# Mutating a minibinder against a bacterial HU family DNA-binding protein

Our target is a bacterial HU family DNA-binding protein.

Target sequence: MTKKELIKSIANKTKLSQKTVAQVLDSFLEELVEVAKSKGTLSLVGYLTLGVKKRGSRTAINPKTKQKVTIPAKDVPFIKVGSKIKEAVK

Starting binder, 90 residues: SAEIVIDQLDVILLMPEMPAWARRRAEMLRIRISNMMAEAEDQGHQQQEEVYIAARNMFLGLLTELERRFPDEGESIREFVAGGREIVNQ

Predicted structure:
């Protein structure tokens, strides 16, 4: 299912125009990006959690040189599947 | 733990001599493994061990691909491949 197909499906179910549904969906997607930029969490309980995991600076071994290398701190996004979705695939 | 694999993927991303396809693959694997770790975070030791085994196998697969695609590129890639296998198989 593509974004375009999702818009059509939601418009049909809600009796809203595809234009209106597209505007709401685009705003939702923008909110996901803003949550990530703020290093926050968006929890849609039962469905999904979008978050950012902070990984601090740390030392690892470069397997080529066998010497320690400092890995700089990095934030990594993640998506966790909620219970309603896990139940649906059973 | 699967964090050892993430650390080695991050070492690849810090190595300018790595081919672009390998760095891109390492970025994709890093995201995939981070999602698997987040999914297993609230589960038991068995699920967390399964994530580690899967992450290790994905990394070993990348090392094998590096070896196959760079047989004549010089010792630096071969040394990384050998050392990387050693680190994740400890």
């Amino acid at each position: 299912m593509t974004k375009k197909e999702l818009i059509k499906s939601i418009a049909n179910k809600t009796k809203l125009s595809q234009k209106t549904v597209a505007q709401v969906l685009d705003s939702f997607l923008e909110e996901l990006v803003e949550v990530a930029k703020s290093k926050g969490t968006l929890s849609l309980v039962g469905y999904l959690t979008l978050g950012v995991k902070k990984r601090g600076s740390r030392t690892a071994i470069n397997p080529k040189t066998k010497q320690k290398v400092t890995i700089p701190a990095k934030d990594v996004p993640f998506i966790k599947v909620g219970s309603k979705i896990k139940e649906a695939v059973k | 733990s699967a964090e050892i694999v993430i650390d080695q993927l991050d070492v690849i991303l810090l190595m300018p001599e790595m081919p672009a396809w390998a760095r891109r693959r390492a970025e994709m694997l890093r995201i995939r493994i981070s999602n698997m770790m987040a999914e297993a975070e609230d589960q038991g030791h068995q699920q967390q061990e399964e994530v580690y085994i899967a992450a290790r196998n994905m990394f070993l697969g990348l090392l094998t691909e590096l070896e196959r695609r760079f047989p004549d590129e010089g010792e630096s890639i071969r040394e990384f491949v050998a050392g990387g296998r050693e680190i994740v198989n400890q």

Every structure and every change in binding here comes from computation, not measurement.

## Step 1: R30→E + S34→N

In summary, R30→E + S34→N is a large predicted improvement. On the binder's second helix, R30 sits near three like charges, the target's R55, R58 and K74. Glutamate replaces that repulsion with a salt bridge to K74, which binder D10 now also reaches. N34 rests against target V76, which serine hardly grazed. Charge reversal is a tempting explanation, but we cannot divide the credit. We carry both mutations forward.

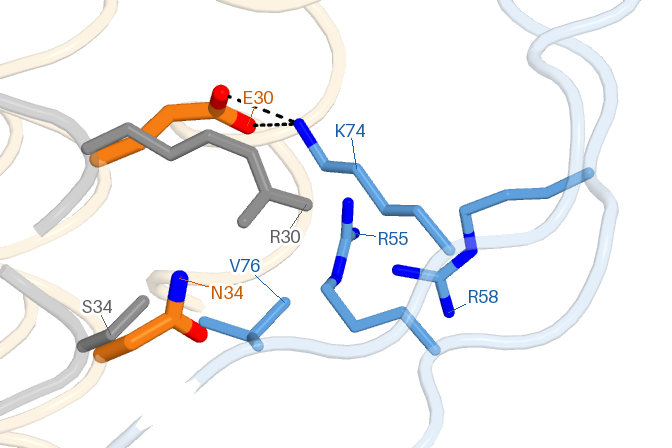
R30→E + S34→N near target R55, R58, K74 and V76, with old side chains gray, new ones orange and target residues blue. Dashes in these pictures mark polar contacts in a single prediction; the description keeps to bonds found in a majority of the models.

## Step 2: E41→F

My guess is that E41→F weakens binding. E41, on helix 2, forms a salt bridge with target K53, while phenylalanine finds no lasting partner. Binder E39 gains contact with target V81, but apparently that does not repay the lost charge pair. We keep E41.

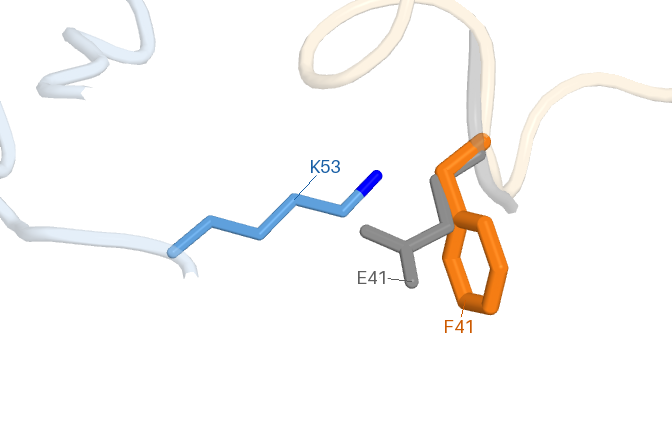
E41→F beside target K53.

## Step 3: N35→D + E41→L

N35→D + E41→L may make the binder bind far less tightly than the best design so far. On helix 2, aspartate preserves N35's hydrogen bond to the backbone of target I79, but leucine gives up the K53 salt bridge. New links from binder S76 and E86 to target K64 and K66 do not rescue it. Losing E41 probably hurts again, though D35 may contribute. We drop both.

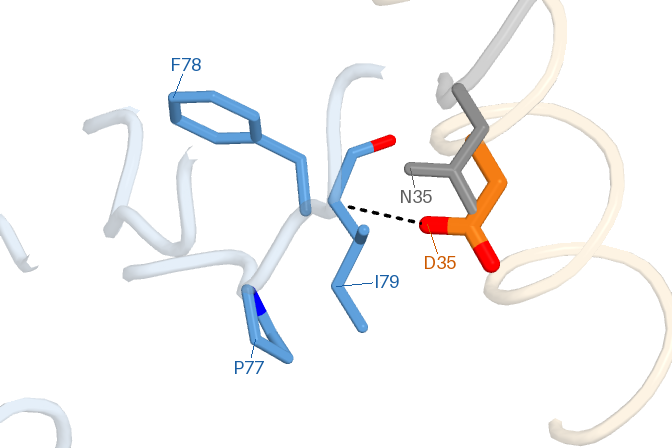
N35→D near target P77, F78 and I79.

## Step 4: N35→A

The model says N35→A weakens the interface. Alanine's side chain cannot hydrogen bond, and the link to target I79 disappears with nothing in its place. This suggests that a polar group here helps hold the helix against the target strand. N35 stays.

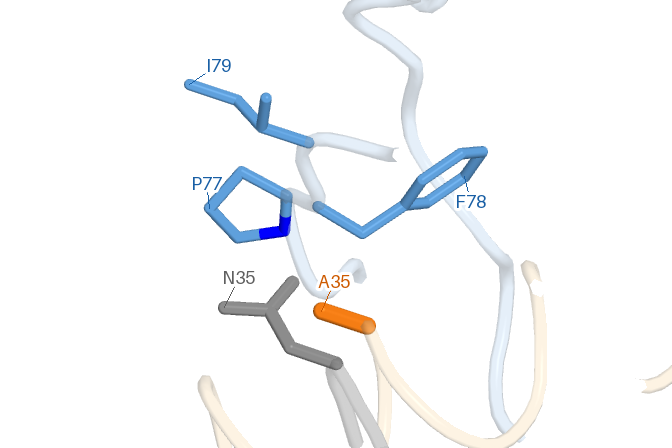
N35→A near target P77, F78 and I79.

## Step 5: L14→A + G83→R

For L14→A + G83→R, the prediction is a large loss of affinity. L14, on helix 1, lies against target I71 and P72, while G83, on helix 4, only skims P63 and K66. The mutant cannot be placed reliably on the target, so we have no new contacts to read. Shrinking a hydrophobic contact could be responsible, as could putting a bulky positive charge near a lysine. Neither mutation is kept.

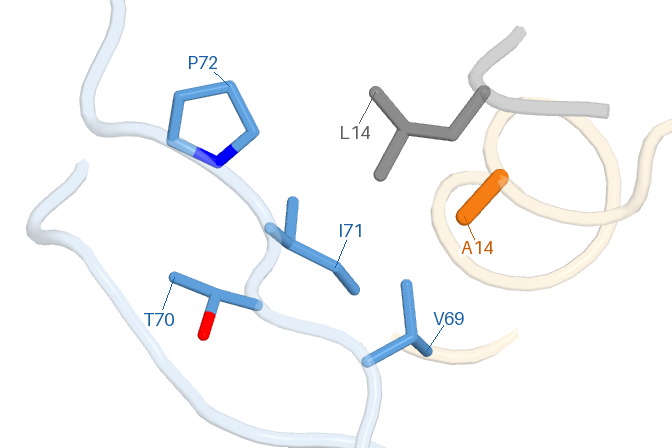
L14→A near target V69, T70, I71 and P72.

## Step 6: N35→Q + F80→A

N35→Q + F80→A adds up to a predicted setback. Glutamine retains the hydrogen bond to target I79 and also leans against that residue. On helix 4, the F80 ring covers target P63 and K64, which alanine scarcely reaches. Lost packing seems the likelier cause, although the pair does not isolate it. We discard both.

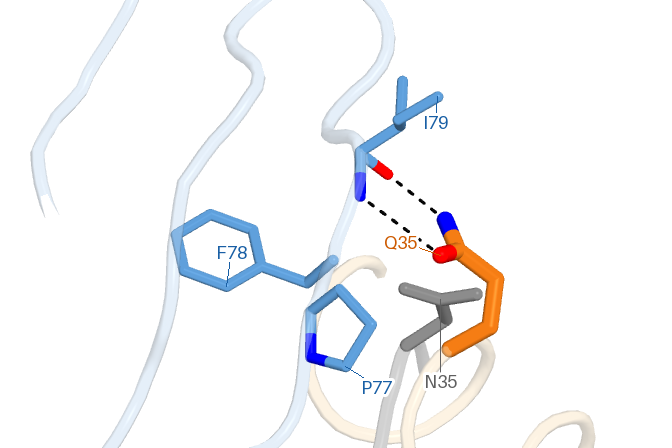
N35→Q near target P77, F78 and I79.

## Step 7: E3→R + D10→E

I expect E3→R + D10→E to leave binding about unchanged. Both sit on helix 1. E10 reproduces aspartate's salt bridges to target R55 and K74 and its contact with I71. Where E3 merely brushes R55, arginine lies against R55 and R58 and hydrogen bonds to the G56 backbone, but brings like charges together. Binder D7 also loses its bridge to R55, and L14 and S76 lose packing. Gains and losses may cancel, and we keep neither mutation.

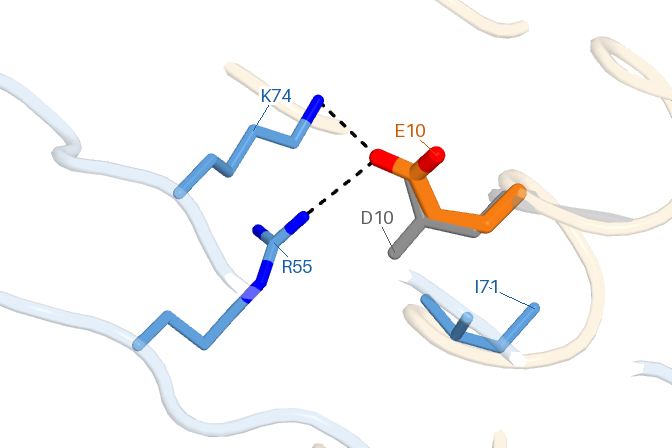
D10→E near target R55, I71 and K74.

## Step 8: E39→R + E41→A

E39→R + E41→A may leave the binder gripping the target much more weakly. On helix 2, E39 touches target K80, hydrogen bonds to the V81 backbone and pairs with K86. Arginine holds none of these, plausibly because it faces lysines. Alanine forfeits E41's bridge to target K53, and binder F80 slips off target K64. We retain both glutamates.

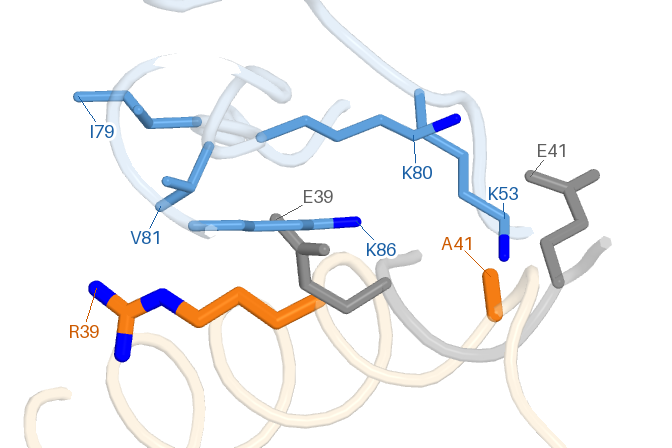
E39→R + E41→A near target K53, I79, K80, V81 and K86.

## Step 9: V11→Y + S76→Q

According to the model, V11→Y + S76→Q greatly weakens the interface. On helix 1, tyrosine keeps valine's contact with target N62 and adds V69. On helix 4, however, glutamine loses serine's contact with target K64. Binder E17 and F80 also let go of K64, and Q8 loses its hydrogen bond to the target's I61 backbone. The larger side chains may disturb how this whole loop sits. Both are rejected.

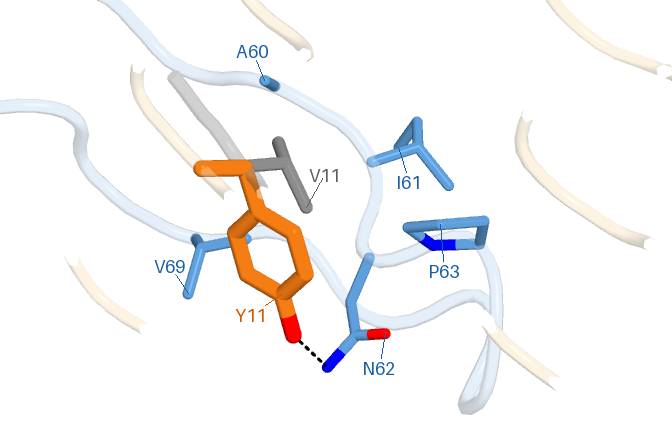
V11→Y near target A60, I61, N62, P63 and V69.

## Step 10: V81→A

The predicted outcome for V81→A is essentially no change in affinity. Neither valine nor alanine at this helix 4 position holds a contact with the target, which probably explains the indifference. We stay with valine.

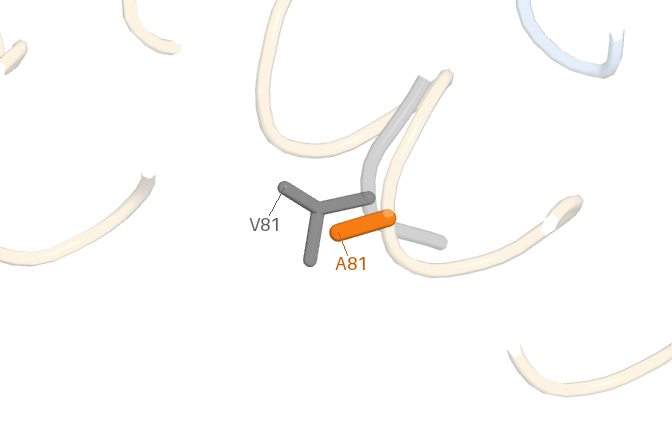
V81→A, with no target residue close enough to draw.

## Step 11: A38→V

In short, A38→V is a predicted improvement. On helix 2, alanine touches target F78 and K80. Valine contacts only F78, and binder N35 now settles against that ring too. A slightly larger, branched hydrophobic group may fit the aromatic surface more snugly. V38 joins the best design so far.

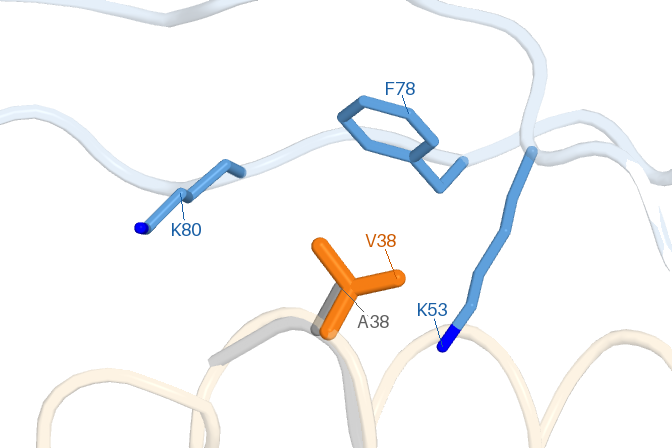
A38→V near target K53, F78 and K80.

## Step 12: N35→A + I53→E

My expectation is that N35→A + I53→E weakens binding. Alanine loses both the hydrogen bond to target I79 and the contact with F78, although binder V38 picks up target K80. Binder position 53, on helix 3, has no stable target contact before or after. Step 4 suggests alanine could account for the loss, but an effect of E53 on the fold remains possible. We keep neither.

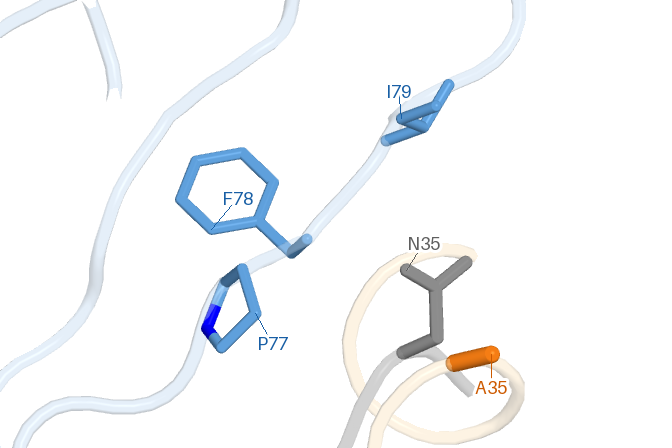
N35→A beside target P77, F78 and I79.

## Step 13: F80→E

F80→E may lower affinity relative to the best design so far. You might expect glutamate to pair with target K64, yet it touches only P63, and binder V11 loses target N62. Binder S76 and E86 gain polar links to target K64 and K66, apparently too little to compensate. Together with step 6, this suggests that the ring's broad nonpolar surface matters. F80 stays.

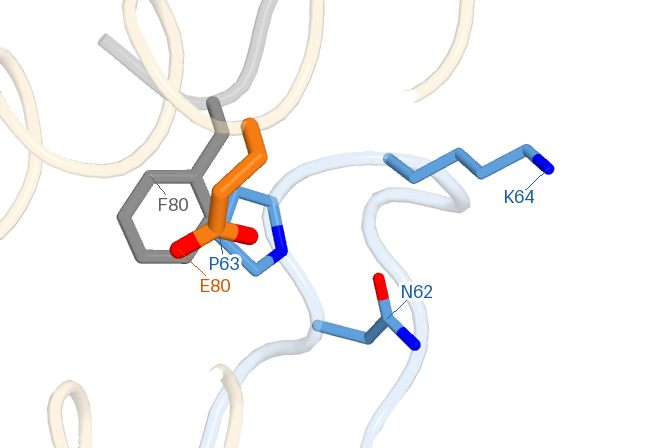
F80→E near target N62, P63 and K64.

## Step 14: N35→S

The model says N35→S leaves the interface about as strong as before. Serine preserves both the hydrogen bond to target I79 and the contact with F78. Nearby, binder E30 meets target V76, I31 meets P77, and N34 hydrogen bonds to the V76 backbone. The contacts do not explain why these additions bring no clear gain. We keep N35.

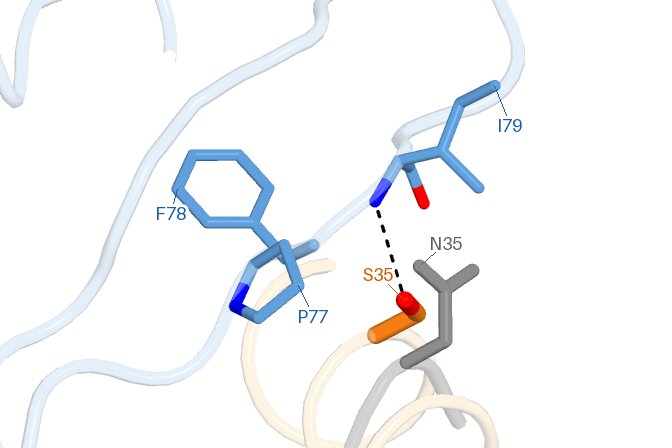
N35→S near target P77, F78 and I79.

## Step 15: N34→L + V38→M

For N34→L + V38→M, the predicted result is a loss of affinity. These helix 2 positions keep their respective contacts with target V76 and F78, and both new side chains also reach K53. Meanwhile, binder E41 loses its salt bridge to that lysine. The added hydrophobic bulk may crowd out a useful charge pair. Both mutations are dropped.

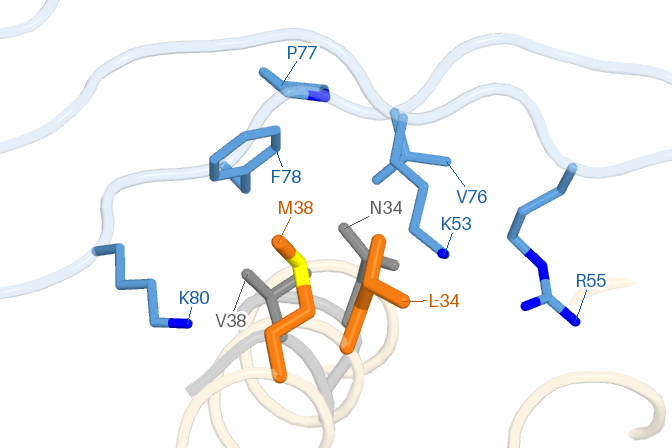
N34→L + V38→M near target K53, R55, V76, P77, F78 and K80.

## Step 16: N35→S + E39→Q

The verdict on N35→S + E39→Q is a predicted improvement. Serine again holds target F78 and I79, with the same neighboring gains as in step 14. In the best design so far, E39 only rests against target K80. Glutamine keeps that contact, adds packing on V81 and hydrogen bonds to its backbone, perhaps helped by an amide that can both donate and accept. Since serine alone is neutral, the gain points to Q39, possibly in cooperation with S35. We keep both.

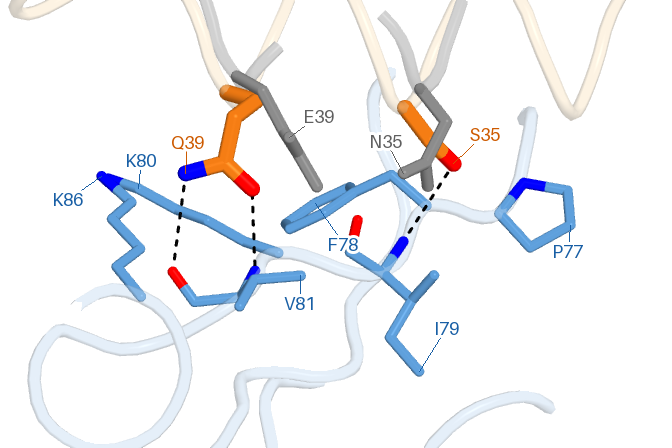
N35→S + E39→Q near target P77, F78, I79, K80, V81 and K86.

## The resulting design

The overall best carries R30→E + S34→N + N35→S + A38→V + E39→Q, all on helix 2. It is predicted to bind far better than the starting design, with a confidently modelled interface.

Final sequence: SAEIVIDQLDVILLMPEMPAWARRRAEMLEIRINSMMVQAEDQGHQQQEEVYIAARNMFLGLLTELERRFPDEGESIREFVAGGREIVNQ

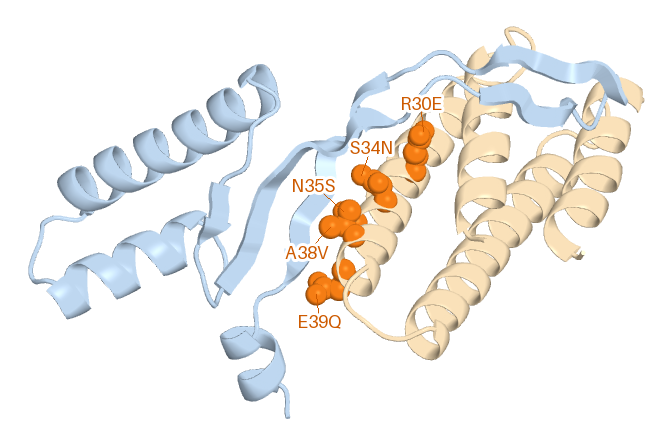
The whole final complex, with the target pale blue, the binder pale orange and side chains that differ from the start as orange spheres.

## What this target wants

The predictions favor acidic side chains facing the target's basic ones. Binder D7, D10 and E30 engage the cluster of R55, R58 and K74, while E17 pairs with K64, E41 with K53 and D42 with K80.

Along the target strand from V76 to V81, they favor polar groups that hydrogen bond to the backbone: asparagine at binder position 34, serine or asparagine at 35, and glutamine at 39. Nonpolar packing completes the interface, with binder V38 on target F78, L14 on I71 and P72, and F80 on P63.

They argue against removing the acid at 41, putting alanine at 35 or replacing the ring at 80 with alanine or glutamate. More tentatively, because these mutations come in pairs, they discourage arginine at 30, 39 or 83, alanine at 14, and extra bulk at 11 and 76 or at 34 and 38.